# Side-chain swaps in a nanobody against TRAF3-interacting protein 1

The starting design is a 125-residue nanobody that sits across a helix and a neighboring loop of TRAF3-interacting protein 1 from Neoptera. All structures here are models, and the binding effects estimated from them have not been tested experimentally.

Target sequence: MADNVKPDVIKKTQQMLLPYFTEPPLTEKLLRKPPFRYIHDIITTIIKKTGFLDGLFTAAELQSESLKDRSSKIKFLNKLIYVVESTTGEHLSVKANKIIAGLEPAKTNQLLQLIGKALKNKVECGIKWLS

Starting nanobody: QVQLVESGGGVVQPGRSLRLSCAASGSTSNIFVMGWYRQAPGKQRELVASILSRSGETNYADSVKGRFTISRDNSKNTMYLQMNSLKPEDTAVYYCYAELIYLNGGRVTSQEDYWGQGTQVTVSS

Here is the predicted structure of the unmutated complex.
């Protein structure tokens, strides 16, 4: 069983992302230990609905069926982490290999929360996806 | 744009050490990952080691784990590969590599790969 993440952390993740999508569902079970496929679905949905992260991934990387091996999943997550940090100017301690292993889910939730923060703030470093 | 210049290759006997350097210049703030690839005659270029620019997290090919160490000095924009316990099968041209991600306001405008000229490492008794 992965480390428990406090309910407050999960509720914060839900609150920060719910304005932007309802599918995939932001359930407590999935947010307590997010599998890679779930994170991938969240990210592809965010790109489609908001335009945030547009241009980061190839068409193949946006198809979960194409990300079969560990190294391709790690690269996907490392690119995601890099751009989220670069866009917000905030540091993330989450590691791609820990995400894939289902370890440290609180740090995975922090990544999702920072994505939500970027969306809410309309990161004014040139992003105008709501206008 | 980034230019990558390798140095430190040479001919050594098995069991000895070499240290490769890669100096990066240009748009170095956009580097996502740097690394070393190698190519032996008649073989495909293969990853040896890589290092993420921001976190410093490293990755190694299984064939070099425990013998090679990648590191970087951000103040000099220089990456290093310390190669210990060299074997004849490490003989190859070693290439410095960088992948850059360019952003404009959270949108990725381009991703570019850059390669050094290569430096020969020969391990021979």
């Amino acid at each position: 069983m992965a480390d428990n993440v406090k309910p407050d952390v999960i509720k914060k993740t839900q609150q920060m992302l719910l304005p932007y999508f309802t599918e995939p569902p932001l359930t407590e079970k999935l947010l307590r230990k997010p599998p890679f496929r779930y994170i991938h679905d969240i990210i592809t949905t965010i790109i489609k609905k908001t335009g945030f992260l547009d241009g980061l991934f190839t068409a193949a990387e946006l198809q979960s069926e194409s990300l079969k091996d560990r190294s391709s999943k790690i690269k996907f997550l490392n690119k995601l982490i890099y751009v989220v940090e670069s866009t917000t100017g905030e540091h993330l301690s989450v590691k791609a290999n820990k995400i894939i292993a289902g370890l440290e889910p609180a740090k995975t939730n922090q990544l999702l929360q920072l994505i939500g923060k970027a969306l809410k703030n309309k990161v004014e470093c040139g992003i105008k996806w709501l206008s | 744009q980034v230019q990558l210049v390798e140095s430190g290759g040479g001919v050594v006997q098995p069991g000895r050490s070499l240290r490769l350097s890669c100096a990066a210049s240009g748009s170095t703030s956009n580097i996502f990952v740097m690394g070393w690839y190698r190519q032996a005659p008649g073989k495909q270029r293969e990853l040896v080691a890589s290092i993420l620019s921001r976190s410093g997290e490293t990755n190694y090919a299984d064939s070099v784990k425990g013998r090679f160490t990648i590191s970087r000095d951000n103040s000099k924009n220089t990456m290093y590969l310390q190669m210990n316990s060299l074997k004849p099968e490490d003989t190859a041209v070693y290439y410095c590599y960088a992948e850059l991600i360019y952003l404009n306001g959270g949108r990725v405008t381009s991703q570019e790969d850059y390669w050094g000229q290569g430096t020969q490492v020969t391990v021979s008794s």

Numbering is sequential along each chain and follows no antibody scheme. Residues belong to the binder unless marked as the target's.

On the helix, Phe32 of CDR1 lies against target Asn78, Lys79 and Tyr82. In CDR2, Leu52 meets target Asn78, while Arg54 forms a salt bridge with target Glu85 and hydrogen bonds to target Ser86 and the backbone of target Tyr82. CDR3 spans helix and loop. Glu99 pairs with target Lys75, Ile101 rests among target Leu56, Lys79 and Tyr82, and Leu103 touches target Val83. Arg107 pairs with target Asp54, and Val108 covers target Gly55 and Leu56, whose backbone also hydrogen bonds with Gln111.

Each variant is built on and compared with the reference, the best design up to that point.

(1) The double swap p.Ser53Lys + p.Ser55Leu is predicted to be tolerated, without gain, so the reference is unchanged. In CDR2, Lys53 finds no lasting partner, while Leu55 leans on target Lys95, which serine only grazed. Arg54 trades target Tyr82 and Ser86 for target Ile81 and the backbone of target Leu92 and Val94. These gains and losses may cancel.

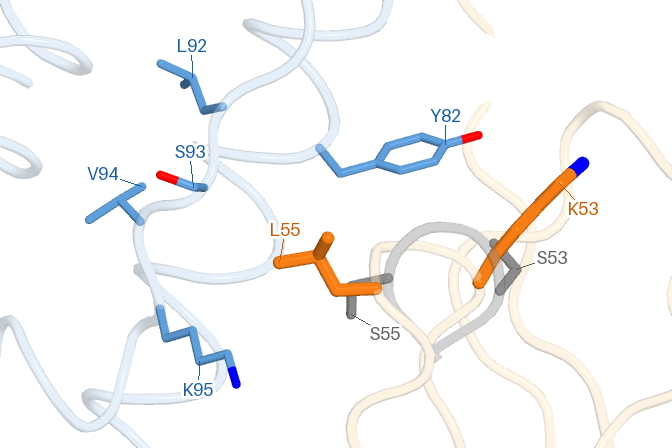
Swaps p.Ser53Lys + p.Ser55Leu near target Tyr82, Leu92, Val94 and Lys95, with old side chains in gray, new ones in orange and target residues in blue. Here and below, any dashes link polar atoms that lie close in one sampled model; the description keeps to bonds found in a majority of the models.

(2) For p.Glu112Asp, the predicted effect is neutral, and the swap is not kept. Neither acid makes a persistent contact with the target from this CDR3 position, which probably explains why shortening the side chain matters little.

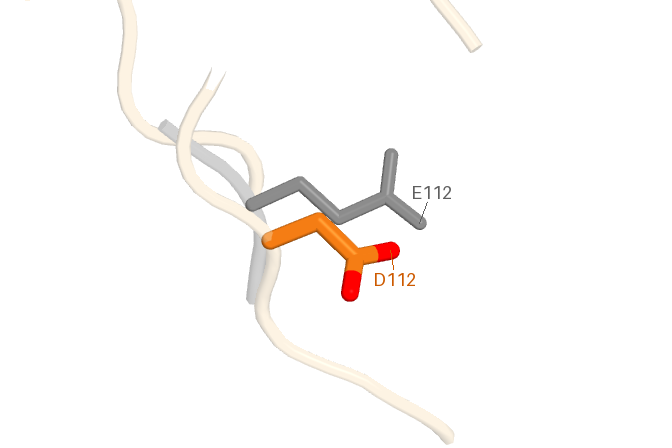
The p.Glu112Asp site, with no target residue near enough to draw.

(3) The variant p.Gly105Asp leaves predicted binding about level and is set aside. Gly105 in CDR3 only brushes target Ile127. Asp105 forms a hydrogen bond to target Lys122, but through its backbone, so the added carboxylate appears to contribute little.

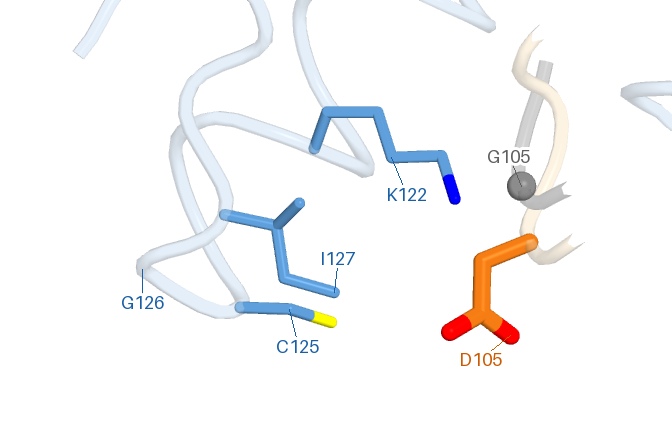
Swap p.Gly105Asp beside target Lys122, Cys125, Gly126 and Ile127.

(4) The swap p.Leu103Val is predicted to improve binding and enters the reference. Leucine meets target Val83, whereas the shorter, beta-branched valine meets both target Val83 and Ser86. New hydrogen bonds link the Asn30 backbone to target Tyr82 and the Gly106 backbone to that of target Leu53. A more compact side chain may let CDR3 settle closer against the helix and loop.

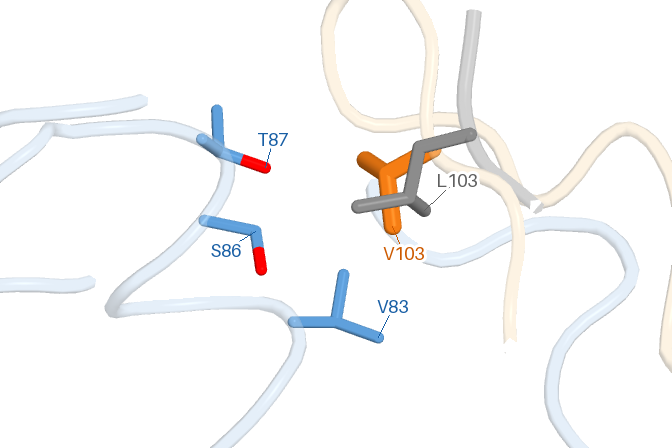
Swap p.Leu103Val with target Val83, Ser86 and Thr87.

(5) The calculation disfavors p.Ile101Leu, and isoleucine stays. Ile101 bridges target Leu56 in the loop and target Lys79 and Tyr82 in the helix, but leucine retains only the tyrosine. Val108 also parts from target Val83, and Gln111 no longer rests on target Leu56. Since the two side chains are isomers, the position of the branch seems to matter more here than hydrophobicity alone.

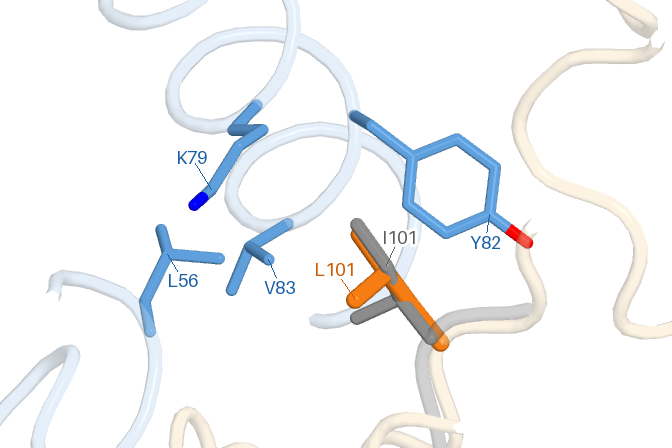
Swap p.Ile101Leu among target Leu56, Lys79, Tyr82 and Val83.

(6) Together, p.Ser29Leu + p.Arg54Val are predicted to impair binding and are dropped. Position 29 in CDR1 skims target Tyr82 with either residue. Val54 still touches that tyrosine but cannot supply arginine's hydrogen bonds or its salt bridge to target Glu85, and Val103 loses target Ser86. Removing the long, charged side chain is the likelier cause, although the swaps are not separated.

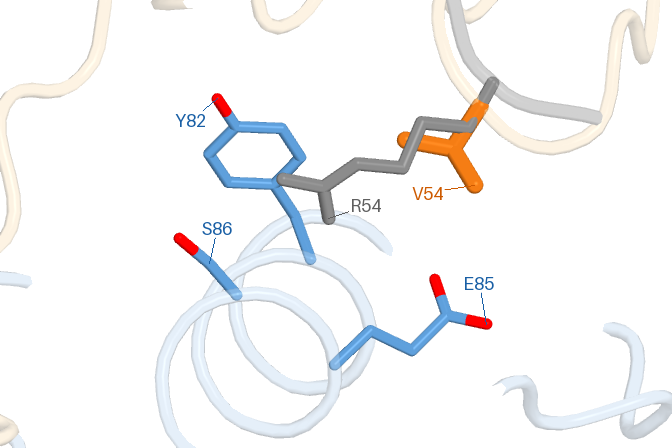
Swap p.Arg54Val facing target Tyr82, Glu85 and Ser86.

(7) With p.Val108Met, the predicted effect is strongly negative, so valine is retained. Val108 nestles against target Gly55, Leu56 and Val83 and shares a backbone hydrogen bond with target Asp54. Methionine keeps only a glancing contact with that aspartate. Thr109 takes over the backbone bond, while Gly106 and Gln111 lose their hydrogen bonds to the target loop. The longer side chain apparently pushes this part of CDR3 out of register.

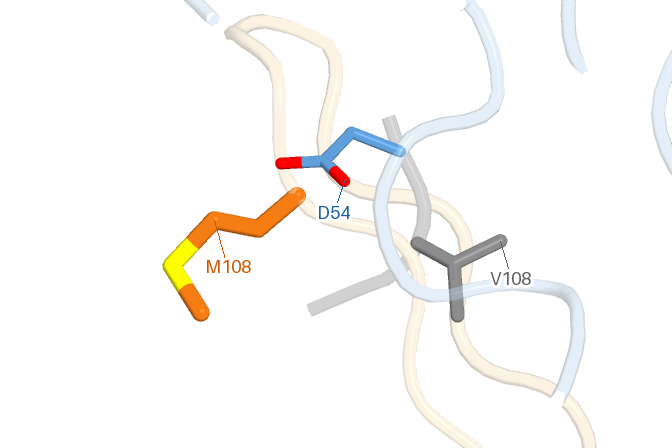
Swap p.Val108Met near target Asp54, with the old binder laid onto the new pose.

(8) The pair p.Phe32Leu + p.Glu57Gln is predicted to be severely damaging and is discarded. The variant cannot be placed reliably on the target, so its contacts are unknown. In the reference, Phe32 covers target Asn78, Lys79 and Tyr82, whereas Glu57 in CDR2 only skirts target Lys95 and Asn97. Loss of the aromatic ring is therefore the more plausible cause, though the pair does not isolate it.

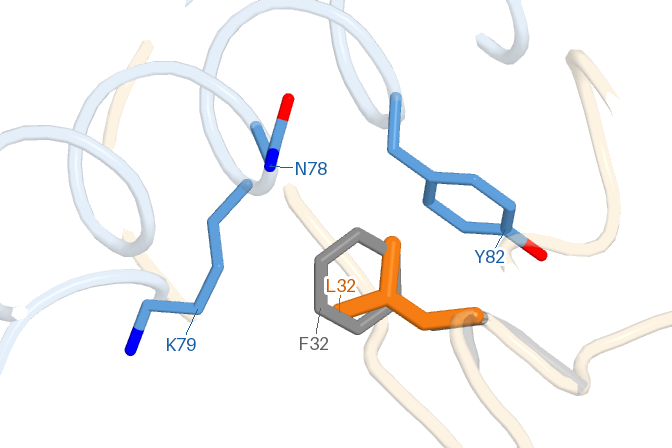
Swap p.Phe32Leu by target Asn78, Lys79 and Tyr82, with the variant laid onto the reference pose.

(9) Combining p.Glu57Asp + p.Arg107Glu is disfavored by the calculation, and neither is kept. Both original residues touch the target only lightly in this reference, and both replacements form salt bridges, Asp57 with target Lys95 and Glu107 with target Lys122. However, Gly106 and Val108 lose their backbone bonds to target Leu53 and Asp54, and Ile101 leaves target Lys79, which now hydrogen bonds with Gln111. The new charge pairs seem not to repay the disturbance to CDR3.

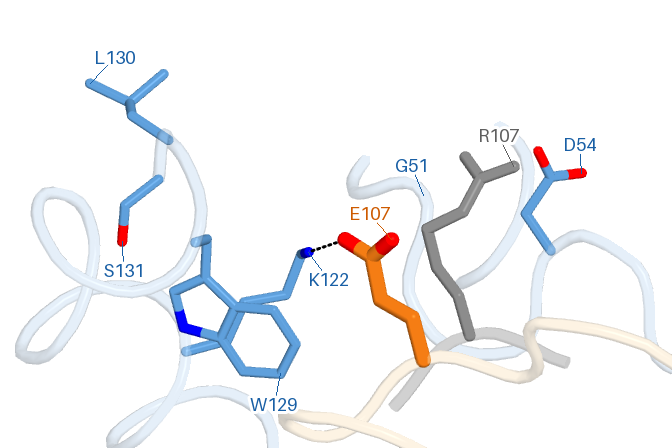
Swap p.Arg107Glu amid target Gly51, Asp54, Lys122 and Trp129 to Ser131.

(10) The swap p.Ser29Phe is predicted to impair binding, and serine remains. Both residues make only marginal contact with target Tyr82, so the large ring gains no real foothold. The contacts do not explain the decline.

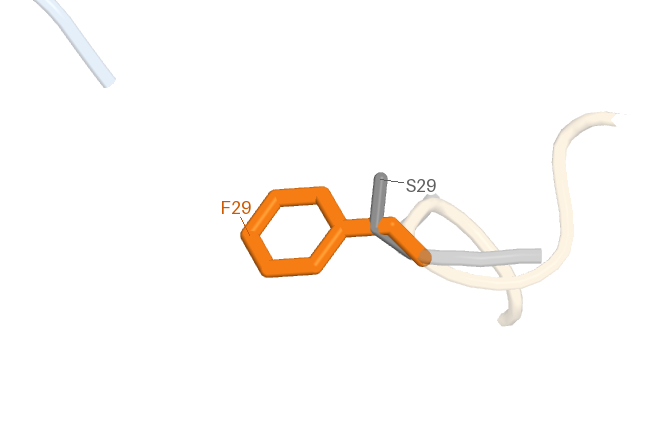
The p.Ser29Phe site, where no target residue lies close enough to be shown.

(11) For p.Asn30Ile, the calculation predicts a large loss of binding, and the reference stands. Asn30 in CDR1 hydrogen bonds to target Tyr82 through its backbone, and the variant yields no dependable bound arrangement. Isoleucine has the same backbone groups, so the effect may be indirect: asparagine readily adopts turn conformations that beta-branched residues resist.

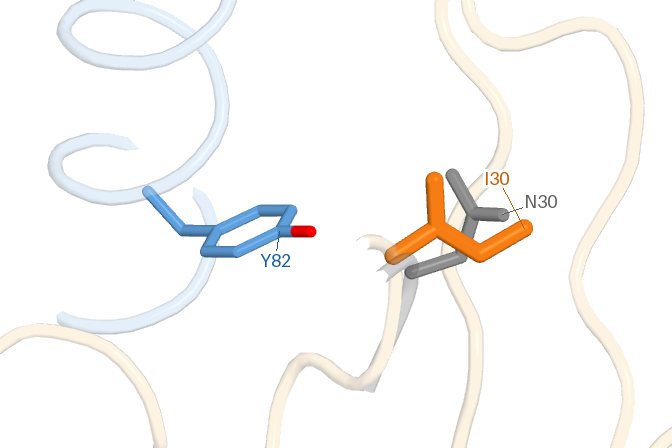
Swap p.Asn30Ile next to target Tyr82.

(12) The variant p.Ser53Asp + p.Arg54Glu is strongly disfavored by the calculation and is rejected. Its position on the target is too uncertain to assign contacts. Ser53 is peripheral in the reference, but Arg54 pairs with target Glu85. Placing acids here would replace attraction with repulsion, a reasonable explanation even though each swap's share is unknown.

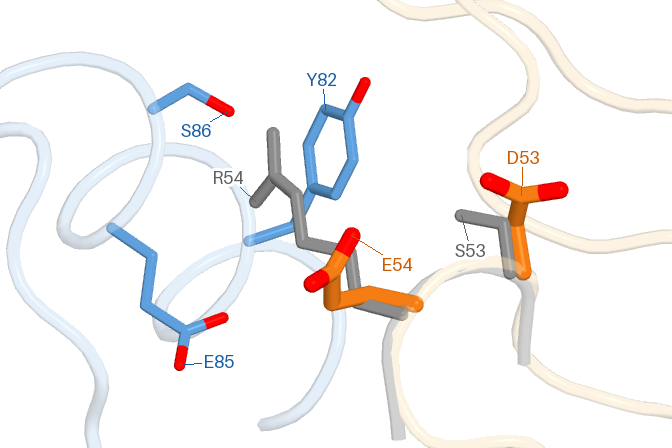
Swaps p.Ser53Asp + p.Arg54Glu opposite target Tyr82, Glu85 and Ser86.

(13) The predicted effect of p.Gly106Ala is negative, so glycine is kept. Alanine gains a contact with target Phe52 but gives up the backbone bond to target Leu53. Val108 also loses its bond to target Asp54, and target Lys79 again exchanges Ile101 for Gln111. Glycine's small size or flexibility probably helps CDR3 align with the target loop.

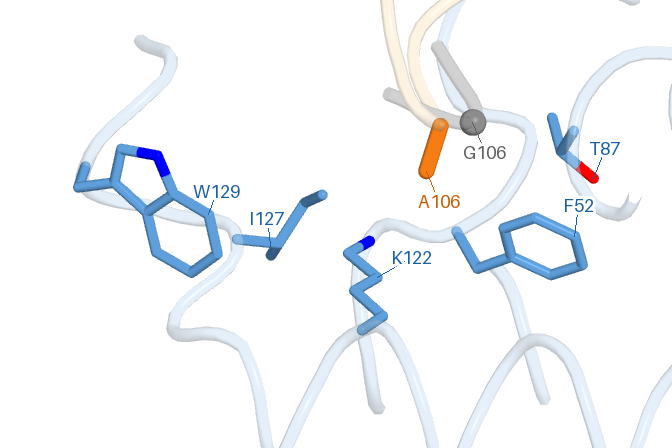
Swap p.Gly106Ala with target Phe52, Thr87, Lys122, Ile127 and Trp129.

(14) Introducing p.Ile101Arg is predicted to be highly damaging, and the swap is dropped. No trustworthy complex emerges. Isoleucine occupies a largely nonpolar site formed by target Leu56, Tyr82 and presumably the hydrocarbon stem of target Lys79. A site that disfavors even leucine is unlikely to suit a long, positive side chain next to that lysine.

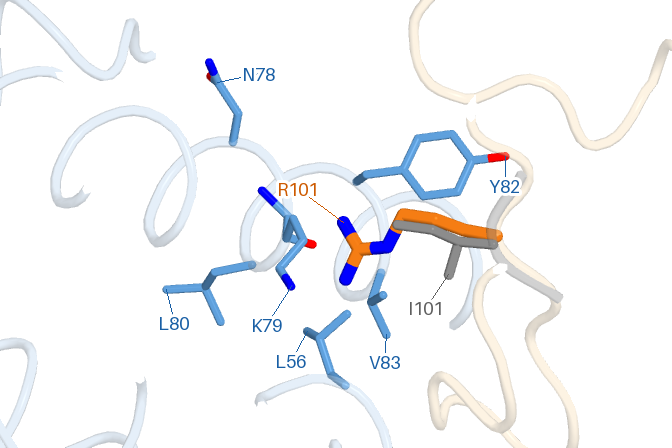
Swap p.Ile101Arg among target Leu56, Lys79, Tyr82 and Val83, with the variant laid onto the reference pose.

(15) The swap p.Val108Ile is predicted to impair binding and is not adopted. Isoleucine preserves valine's contacts with target Gly55, Leu56 and Val83 and adds target Leu53. Yet the backbone bonds from positions 106 and 108 to the target loop both disappear. As with methionine, though less severely, extra bulk seems to prevent close backbone pairing.

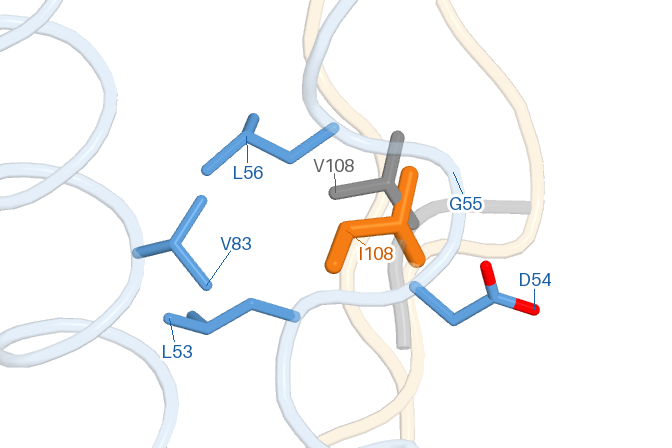
Swap p.Val108Ile against target Leu53 to Leu56 and Val83.

(16) The pair p.Thr28Ile + p.Val33Gln is predicted to be highly advantageous, and both CDR1 swaps join the reference. Position 28 has no stable target contact before or after. Gln33 just reaches target Lys75, which valine did not, and Val108 loses its contact with target Val83. These small changes do not explain so large a gain. An effect on the shape of CDR1 is possible, but neither swap can be credited alone.

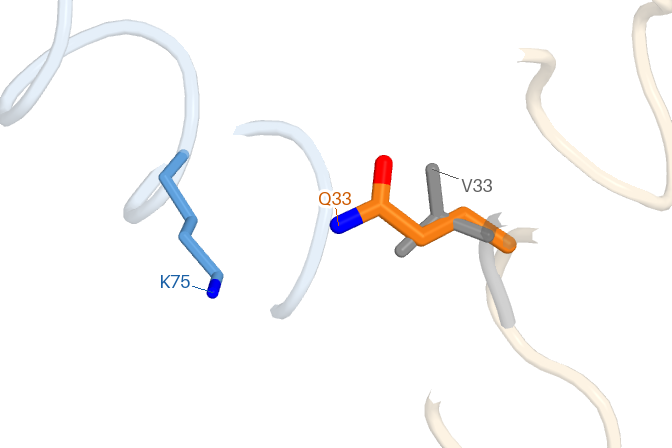
Swap p.Val33Gln near target Lys75.

(17) With p.Phe32Ala, predicted binding falls sharply, and phenylalanine is retained. The model gives no reliable placement for the variant. A methyl group cannot cover target Asn78, Lys79 and Tyr82 as the ring does. This single swap shows the importance of Phe32 that variant 8 could only suggest.

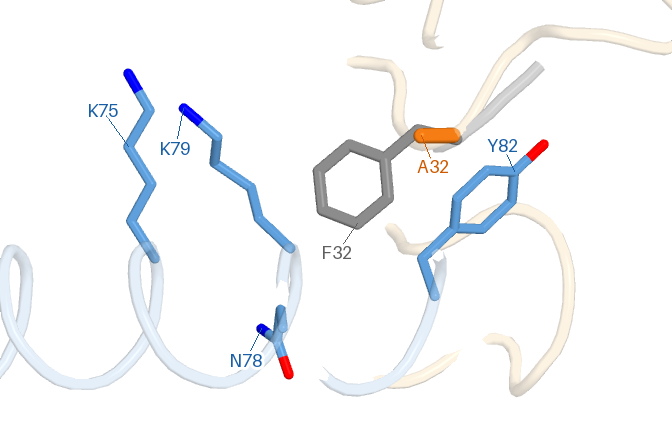
Swap p.Phe32Ala with target Lys75, Asn78, Lys79 and Tyr82.

(18) The swap p.Gln111Glu is disfavored by the calculation, leaving the reference as it is. Glutamine hydrogen bonds to the backbone of target Gly55 and Leu56, whereas glutamate forms a salt bridge with target Lys79 instead. Arg54 also loses its hydrogen bonds to target Tyr82 and Ser86. An amide can donate hydrogen bonds and a carboxylate cannot, which may be why glutamine better suits the target loop.

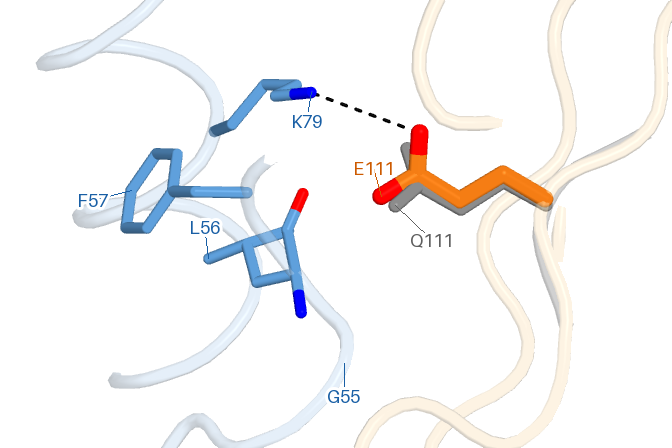
Swap p.Gln111Glu beside target Gly55, Leu56, Phe57 and Lys79.

The best design overall is variant 16, which carries p.Thr28Ile + p.Val33Gln + p.Leu103Val. It is predicted to bind far better than the starting design, and its interface is modeled with confidence.

Final nanobody: QVQLVESGGGVVQPGRSLRLSCAASGSISNIFQMGWYRQAPGKQRELVASILSRSGETNYADSVKGRFTISRDNSKNTMYLQMNSLKPEDTAVYYCYAELIYVNGGRVTSQEDYWGQGTQVTVSS

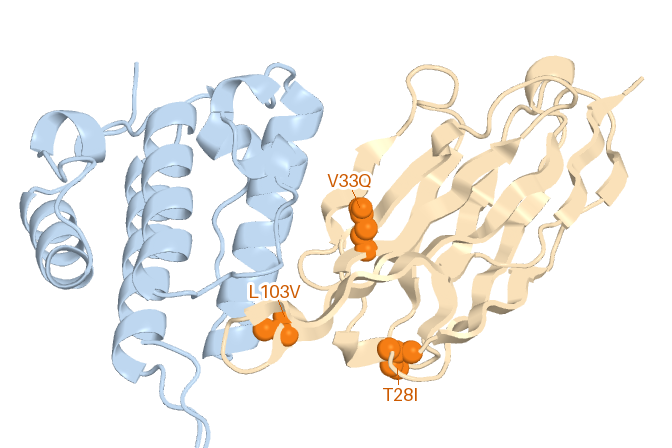
The whole final complex, with the target in pale blue, the binder in pale orange and the side chains changed from the start as orange spheres.

The predictions favor a binder that holds the target helix around Tyr82 while pairing with the backbone of the target loop from Leu53 to Leu56. On the helix, they favor an aromatic ring at binder position 32, a long, positive hydrogen-bond donor at 54 facing target Glu85, isoleucine's particular shape at 101 and a compact valine at 103. Along the loop, they favor glycine at 106, valine over larger residues at 108 and a neutral amide at 111. In CDR1, they support keeping Asn30 and taking Ile28 and Gln33 together. Leu52 and Glu99 also contact the helix, but no alternatives are examined there.

The calculations argue against shrinking Phe32, making positions 53 and 54 acidic, putting arginine at 101, or adding bulk at 29, 106 or 108. They also caution against judging a swap by its new contacts alone: variants that gain a salt bridge or a nonpolar contact while losing hydrogen bonds to the backbone of the target loop are consistently predicted to bind less well.